# Fitting a minibinder's helix and strand to a dehydratase

The starting design was a 73-residue minibinder that lay against its target with a helix and an adjacent β-strand. The target was a putative (3R)-hydroxymyristoyl-(acyl-carrier-protein) dehydratase from Paenibacillus.

Target sequence: MSEELIHIQDVLPHRSPFLLLDGVTGYETSQWAKGYKLVTSSEWFITEANPYMPPMLIVESLAQLAAFAAIDKRGISYLTNLNGVRFHSLAKPGDRIDLYFEVVKRRRGYILGSGRATVGERLVAEAEEIVSLDQ

Starting binder sequence: MNLIKLIEKETVEDIDGDPKRKRYVLKAPSDDSHLAFMAVAQRIDSIPGVVDEEMRMRLVGEYLIFTVEIKLN

Predicted structure:
Amino acid sequence: MSEELIHIQDVLPHRSPFLLLDGVTGYETSQWAKGYKLVTSSEWFITEANPYMPPMLIVESLAQLAAFAAIDKRGISYLTNLNGVRFHSLAKPGDRIDLYFEVVKRRRGYILGSGRATVGERLVAEAEEIVSLDQ
Amino acid sequence: MNLIKLIEKETVEDIDGDPKRKRYVLKAPSDDSHLAFMAVAQRIDSIPGVVDEEMRMRLVGEYLIFTVEIKLN
């Protein structure tokens, strides 16, 4: 498993400030992918009024991670469906959010799976269904 | 950065008649799903007192339809 040789920007079309995935720590094609997001105090979404990562952006991180479970990782990521998305706790500056995407169904041109986000042992977010298409 | 302008329509209703439980249905163009998603994220993040949140999203024609259900303090 060669996580450290994958430049995320070689796979995902997202760029700053919309790239919400800081690293991929592992994947098995058509099975799963793991990654992380580091929440810093300088993020565009951290404000005095809301000094936490907006929960929906954590789901975006999971959606971006999904591309790494695909066979052809380049050019993938048009998010078309989300179901069963629940938020359990907040992530704040200084947190590392660990992200896990698990494939449920894979077809040519799309991937369907589930996702979880944690800080340590603390569940932050989950999505029962994330569906993305290639472009 | 203000992405909320991408939201073309918003409806809000009480869930089961409870004024502390709201259902937002938000409609945004499907041209860039990531921008639409971030716009809705900003909109929901602007609501004070949210203590619980669930959501779903689907592509319908040329639009992404977000359903966000929240509970208020």
């Amino acid at each position: 498993m060669s996580e450290e040789l994958i430049h995320i920007q070689d796979v995902l079309p997202h760029r700053s400030p919309f790239l919400l995935l800081d690293g991929v720590t592992g994947y098995e094609t058509s099975q799963w992918a793991k990654g992380y997001k580091l929440v810093t105090s300088s993020e565009w979404f951290i404000t005095e009024a809301n000094p936490y990562m907006p929960p929906m952006l954590i789901v975006e991180s999971l959606a971006q991670l999904a591309a790494f479970a695909a066979i052809d990782k380049r050019g993938i990521s048009y998010l078309t469906n989300l179901n069963g998305v629940r938020f359990h706790s907040l992530a704040k500056p200084g947190d590392r959010i660990d992200l896990y995407f698990e494939v449920v169904k894979r077809r040519r041109g799309y991937i369907l799976g589930s996702g979880r986000a944690t800080v340590g042992e603390r569940l932050v977010a989950e999505a029962e269904e994330i569906v993305s298409l290639d472009q | 950065m203000n992405l909320i302008k991408l939201i073309e329509k918003e409806t809000v209703e009480d869930i089961d008649g409870d004024p502390k439980r709201k259902r937002y249905v938000l409609k945004a163009p499907s041209d860039d799903s990531h921008l639409a998603f971030m716009a809705v994220a900003q909109r929901i993040d602007s609501i004070p007192g949210v203590v619980d949140e669930e959501m779903r999203m689907r592509l319908v024609g040329e639009y992404l339809i977000f359903t966000v259900e929240i509970k208020l303090n």

On the binder's first helix, Phe37, Met38 and Ala41 covered a helical stretch of the target that included Met56, Leu57 and Glu60. Binder Ser33 and His34 added hydrogen bonds nearby. The binder's third strand paired with the target backbone, joining Glu53, Met55, Met57 and Leu59 to target Phe87, Val85, Leu82 and Thr80, respectively.

All structures and effects on binding described here were computed, not measured in experiments. Each trial mutated the parent sequence, meaning the best design up to that point, and was compared with it.

## The pairing strand and the helix beside it

Trial 1 introduced M57I, and computed binding went down. Methionine had lain along target Leu79 through Leu82, whereas isoleucine touched only Leu79. The backbone hydrogen bond to target Leu82 disappeared, as did those made by binder Met55 and Leu59. A side chain that branches close to the backbone may have fitted poorly here and disturbed the pairing on either side.

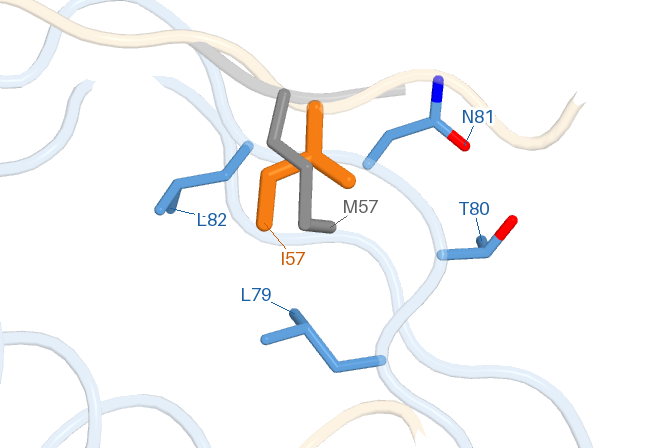
M57I is shown beside target Leu79, Thr80, Asn81 and Leu82, with the old side chain gray, the new one orange and target residues blue. Throughout, dashed lines are the polar contacts of just the one model drawn; a bond that most other predictions lack is treated as absent in the text.

Trial 2 combined A41L with M55F, and the design was predicted to bind far worse. In the parent sequence, Ala41 sat against target Met56 and Leu57, while Met55 reached target Leu82, Val85 and Phe87. The mutant could not be placed reliably on the target. Both replacements added bulk, so crowding was plausible, but their effects could not be separated.

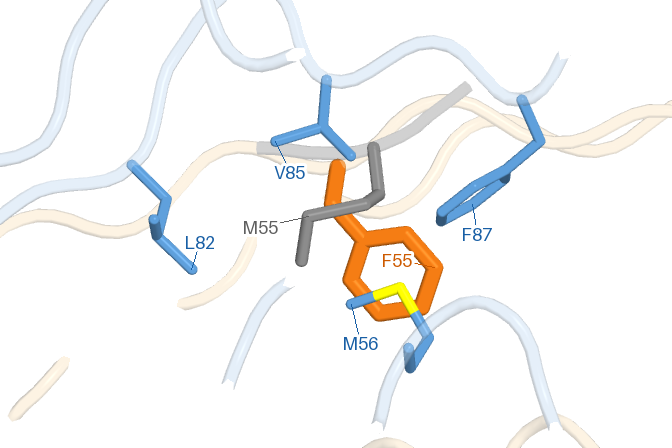
M55F is shown with target Met56, Leu82, Val85 and Phe87.

In trial 3, L3Y, D45H and E54D left computed binding about the same. Tyr3, in the binder's opening loop, rested on target Phe18 and Trp44, where leucine had only grazed Phe18. Binder His45 gained hydrogen bonds to the backbone of target Phe45, Asn50 and Tyr52. However, shortening Glu54 to aspartate removed its salt bridge to target Arg86. The gains and losses may have cancelled, and the mutations were not kept.

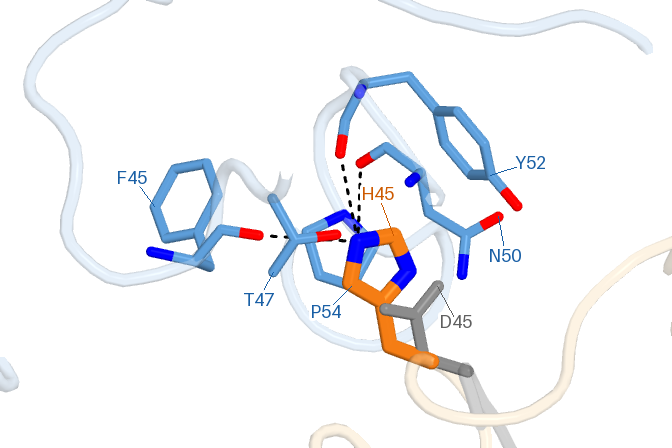
D45H appears among target Phe45, Thr47, Asn50, Tyr52 and Pro54.

Trial 4 made H34N, R56N and M57L, with little change in predicted binding. Asn34 kept a hydrogen bond to target His14 but lost those that histidine had made to Glu60 and Ser77. On the binder strand, Asn56 bonded to the backbone of target Gly84. Leu57 covered less of the target than methionine but, unlike isoleucine, preserved the pairing with target Leu82, perhaps because leucine branches farther from the backbone. The parent sequence was retained.

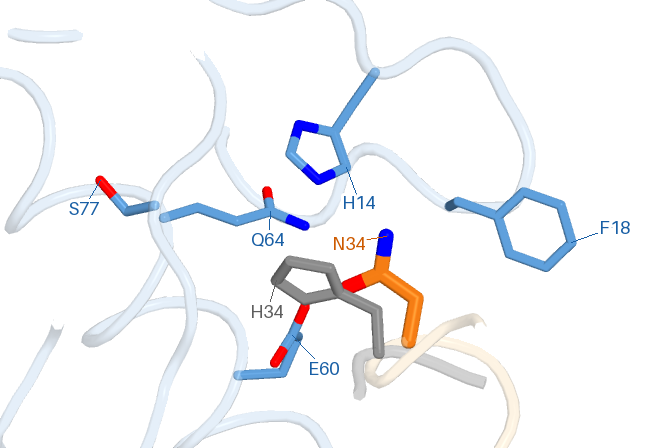
H34N is drawn with target His14, Phe18, Glu60, Gln64 and Ser77.

The mutations of trial 5, A41I, E53W and R56M, were predicted to diminish binding. The binder adopted a different pose, in which Ile41 met target Leu90 instead of Met56 and Leu57. Trp53 lay against target Phe87, His88 and Ser89 without the former backbone bond to Phe87, and binder Met56 touched target Arg86. The new contacts apparently did not make up for losing the original arrangement.

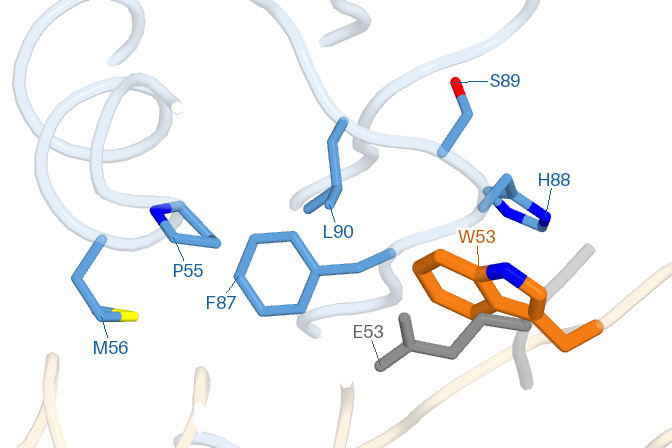
E53W is shown with target residues including Phe87, His88, Ser89 and Leu90.

## The middle of the strand

Trial 6 tested M55E alone, and computed binding fell sharply. No dependable pose emerged for the mutant. Methionine had been surrounded by the nonpolar target residues Leu82, Val85 and Phe87, so the likely difficulty was burying a carboxylate with nothing to replace its hydrogen bonds to water.

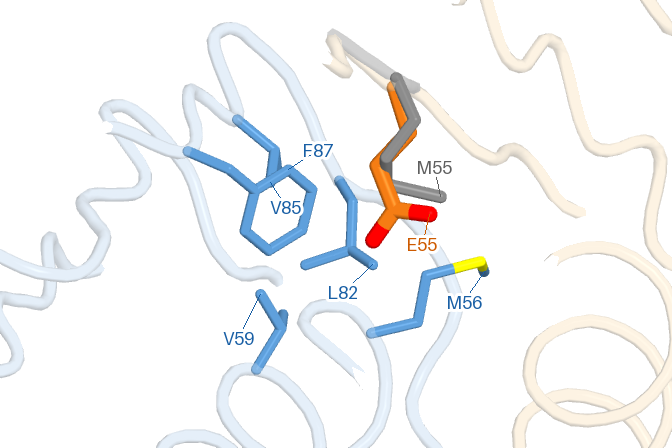
M55E appears beside target Met56, Val59, Leu82, Val85 and Phe87.

Trial 7 made R56D, and predicted binding was essentially unchanged. Arginine had only brushed target Leu82 and Asn83, while aspartate formed a hydrogen bond to the backbone of target Gly84. Successive side chains on a strand point in opposite directions, which probably explained why a negative charge was tolerated at binder position 56 but not at 55. The starting design remained the parent sequence.

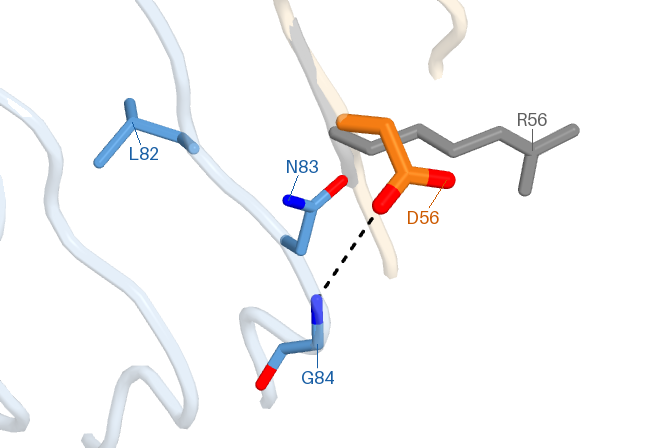
R56D is drawn with target Leu82, Asn83 and Gly84.

Trial 8 introduced M55A, and the design was predicted to bind far better. Alanine kept both the backbone hydrogen bond and the packing with target Val85, but no longer reached Leu82 or Phe87. Binder Met38 and Leu59 also lost some packing, so the contacts alone did not explain the gain. One possibility is that a small nonpolar side chain let the strands pair with less strain, consistent with the results for glutamate and for the phenylalanine-containing mutant. M55A was carried forward.

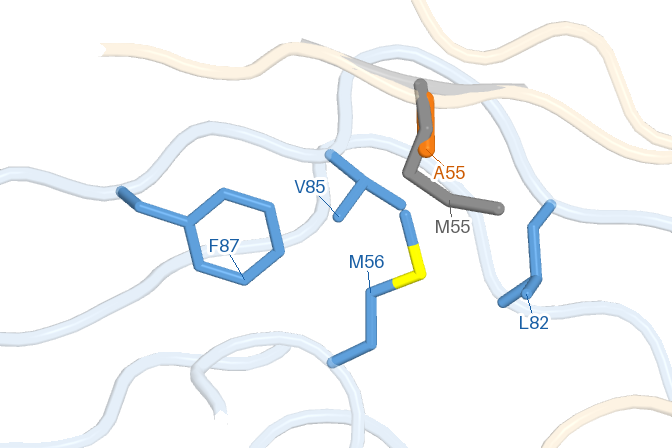
M55A is shown with target Met56, Leu82, Val85 and Phe87.

## The face of the helix

With M38V and A41Y in trial 9, computed binding went down. The binder shifted on the target. Val38 kept contact with target Leu57 but exchanged Phe18 and Glu60 for Trp44 and Pro54, while Tyr41 lay on target Pro54 and Pro55 instead of Met56 and Leu57. Binder Met1 lost its hold on target Pro17, Phe18 and Trp44. As in trials 2 and 5, a larger residue at position 41 accompanied a disturbed pose, suggesting limited room, although no trial changed it alone.

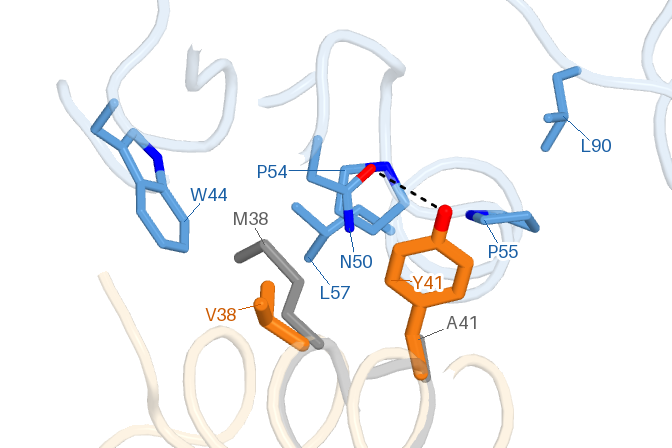
M38V and A41Y are shown near target Trp44, Pro54, Pro55 and Leu57, with the old binder laid onto the new pose.

Trial 10 paired F37H with D45A, which together were predicted to boost binding. His37 retained phenylalanine's contacts with target Met56, Val59, Glu60, Leu79 and Leu82, and added hydrogen bonds to Glu60 and the Met56 backbone. Ala45 stopped packing against target Asn50 but kept its backbone bond to that residue and its contact with Pro54. Binder Gln42 also came to rest on target Trp44. Either mutation could have supplied the benefit, and both entered the parent sequence.

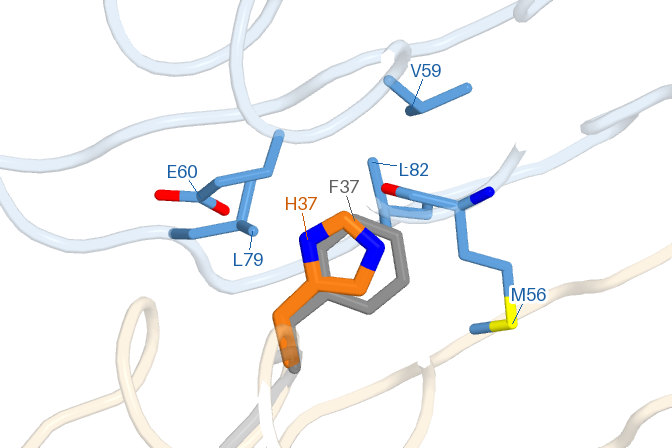
F37H appears among target Met56, Val59, Glu60, Leu79 and Leu82.

## Around target Tyr78, Leu79 and Thr80

Trial 11 made L59V, and computed binding held steady. In this background both leucine and valine touched target Thr80 and kept the backbone hydrogen bond to it. The position seemed to contribute mainly through its backbone, and leucine stayed.

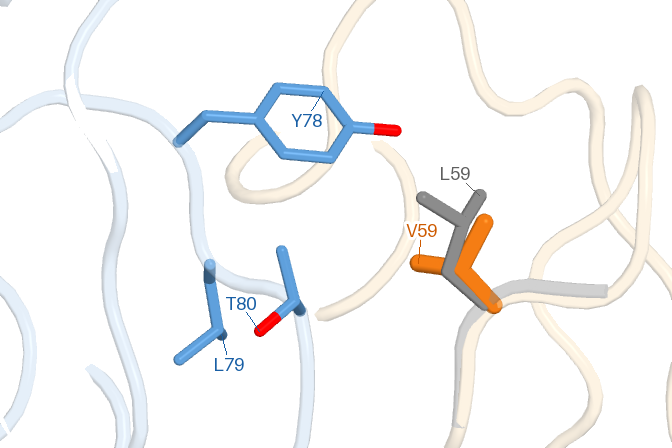
L59V is drawn beside target Tyr78, Leu79 and Thr80.

Trial 12 combined H34Y, E54L and L64S, and was predicted to diminish binding greatly. Tyr34 leaned on target His14 and Phe18 but lacked histidine's hydrogen bonds to Glu60 and the Ser77 backbone. Leu54 touched target Gly84 and Arg86 but could not form the salt bridge. Ser64, on the binder's fourth strand, lost leucine's marginal contact with target Tyr78 and Leu79. Similar polar losses had been tolerated in trials 3 and 4, so tyrosine's bulk or weaker support from position 64 may have mattered more.

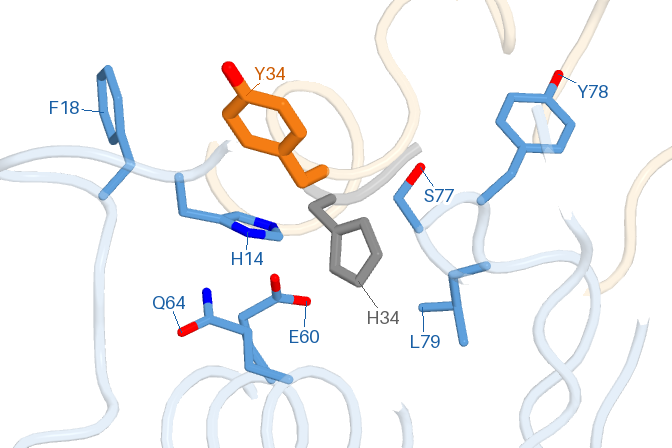
H34Y is shown with target residues including His14, Phe18, Glu60 and Ser77.

In trial 13, S33F and A55M sent computed binding steeply down. Serine had hydrogen-bonded to the backbone of target Leu79; phenylalanine touched Leu79 and Leu82 but had no hydroxyl to make that bond. Neighboring binder His34 also lost its bond to target Ser77. Met55 reached target Met56 and Leu82 in addition to Val85, yet it reversed the favorable mutation of trial 8. Both changes may therefore have contributed.

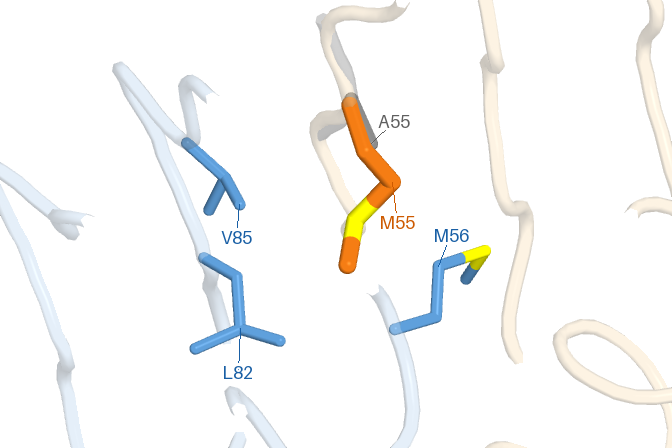
A55M appears with target Met56, Leu82 and Val85.

## Across the strand and helix

Trial 14 tested R56D in the newer parent sequence, and predicted binding again hardly moved. Aspartate once more exchanged arginine's glancing contacts with target Leu82 and Asn83 for a hydrogen bond to the Gly84 backbone. Such a bond may gain little if it merely replaces one to water. The mutation was not adopted.

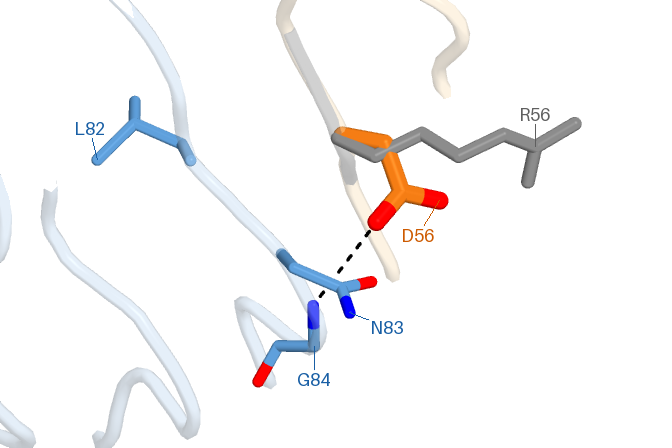
R56D is shown beside target Leu82, Asn83 and Gly84.

Trial 15 introduced H37L, E53R and R58E, and computed binding went up. Leu37 gave up histidine's hydrogen bonds and its contact with target Leu79, but still nestled against Met56, Val59, Glu60 and Leu82. Arg53 preserved the backbone bond to target Phe87, and Glu58, like the arginine before it, only skimmed target Thr80 and Asn81. Elsewhere, binder Asp52 gained contacts with target Pro55 and Phe87, and binder Ala55 with target Met56.

The hydrogen bonds at position 37 thus appeared dispensable, as might be expected in a largely nonpolar site. No single mutation could be credited, and all three were carried forward.

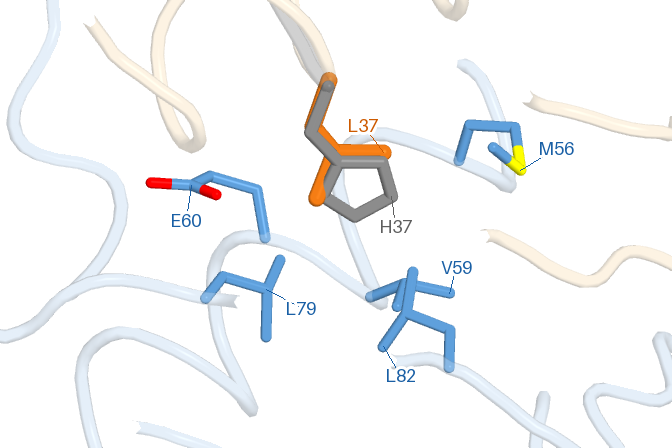
H37L is drawn among target Met56, Val59, Glu60, Leu79 and Leu82.

Trial 16 made S33F and V50I, and the design was predicted to bind far worse. Phe33 still touched target Tyr78 and Leu79, but serine's hydrogen bond was gone. Binder His34 again lost its bond to target Ser77, and binder Leu37 lost contact with target Leu82. Ile50 had no consistent partner, where valine had grazed target Tyr52. The resemblance to trial 13 suggested that phenylalanine unsettled this end of the helix, although S33F was never tested alone.

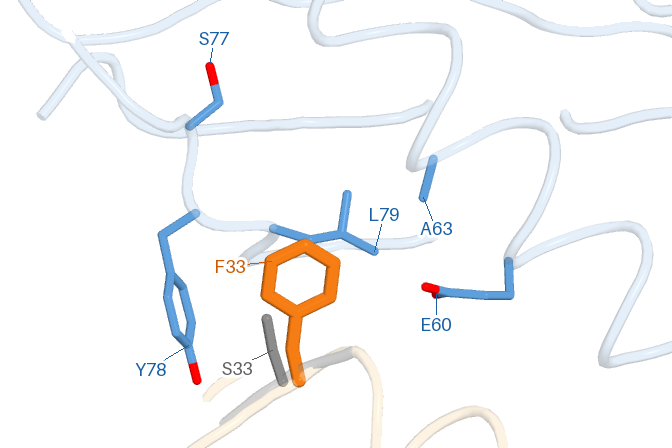
S33F appears with target Glu60, Ala63, Ser77, Tyr78 and Leu79.

## The interface as a whole

The best design came from trial 15. It differed from the start by F37L, D45A, E53R, M55A and R58E, had a confidently modelled interface, and was predicted to bind far better than the starting design.

Final binder sequence: MNLIKLIEKETVEDIDGDPKRKRYVLKAPSDDSHLALMAVAQRIASIPGVVDREARMELVGEYLIFTVEIKLN

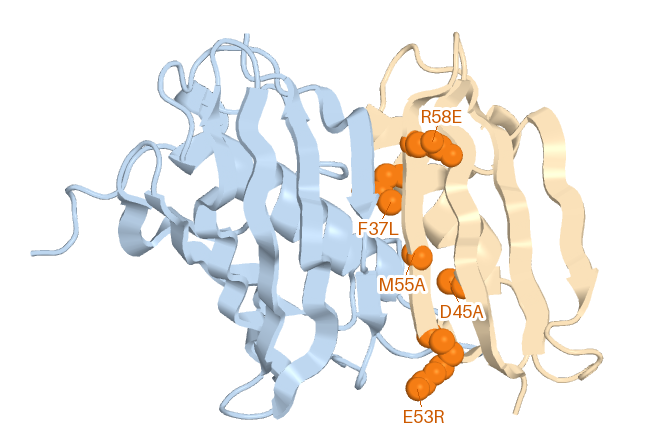
The whole final complex is shown with the target pale blue, the binder pale orange and the side chains that differ from the start as orange spheres.

For this target, the predictions favored a strand paired through the backbone of binder positions 53, 55, 57 and 59. The clearest preference was for small, nonpolar alanine at 55, the only mutation that raised computed binding on its own. Methionine suited position 57, and leucine appeared acceptable there. Positions 56 and 59 tolerated the replacements tried.

On the binder helix, the favored arrangement had Ser33 and His34 hydrogen-bonding to the target's Leu79 and Ser77 backbone, with His34 also engaging Glu60. Binder Leu37, Met38 and a small Ala41 covered the patch around target Met56 and Leu57, while binder Met1, Leu3 and Leu35 gathered around target Phe18.

The predictions argued directly against glutamate at binder position 55 and isoleucine at 57. With less certainty, because the mutations came in combinations, they also argued against added bulk at 33, 34, 41 and 55. Overall, they favored side chains that left the helix seated and the strands paired over larger ones that merely reached more of the target.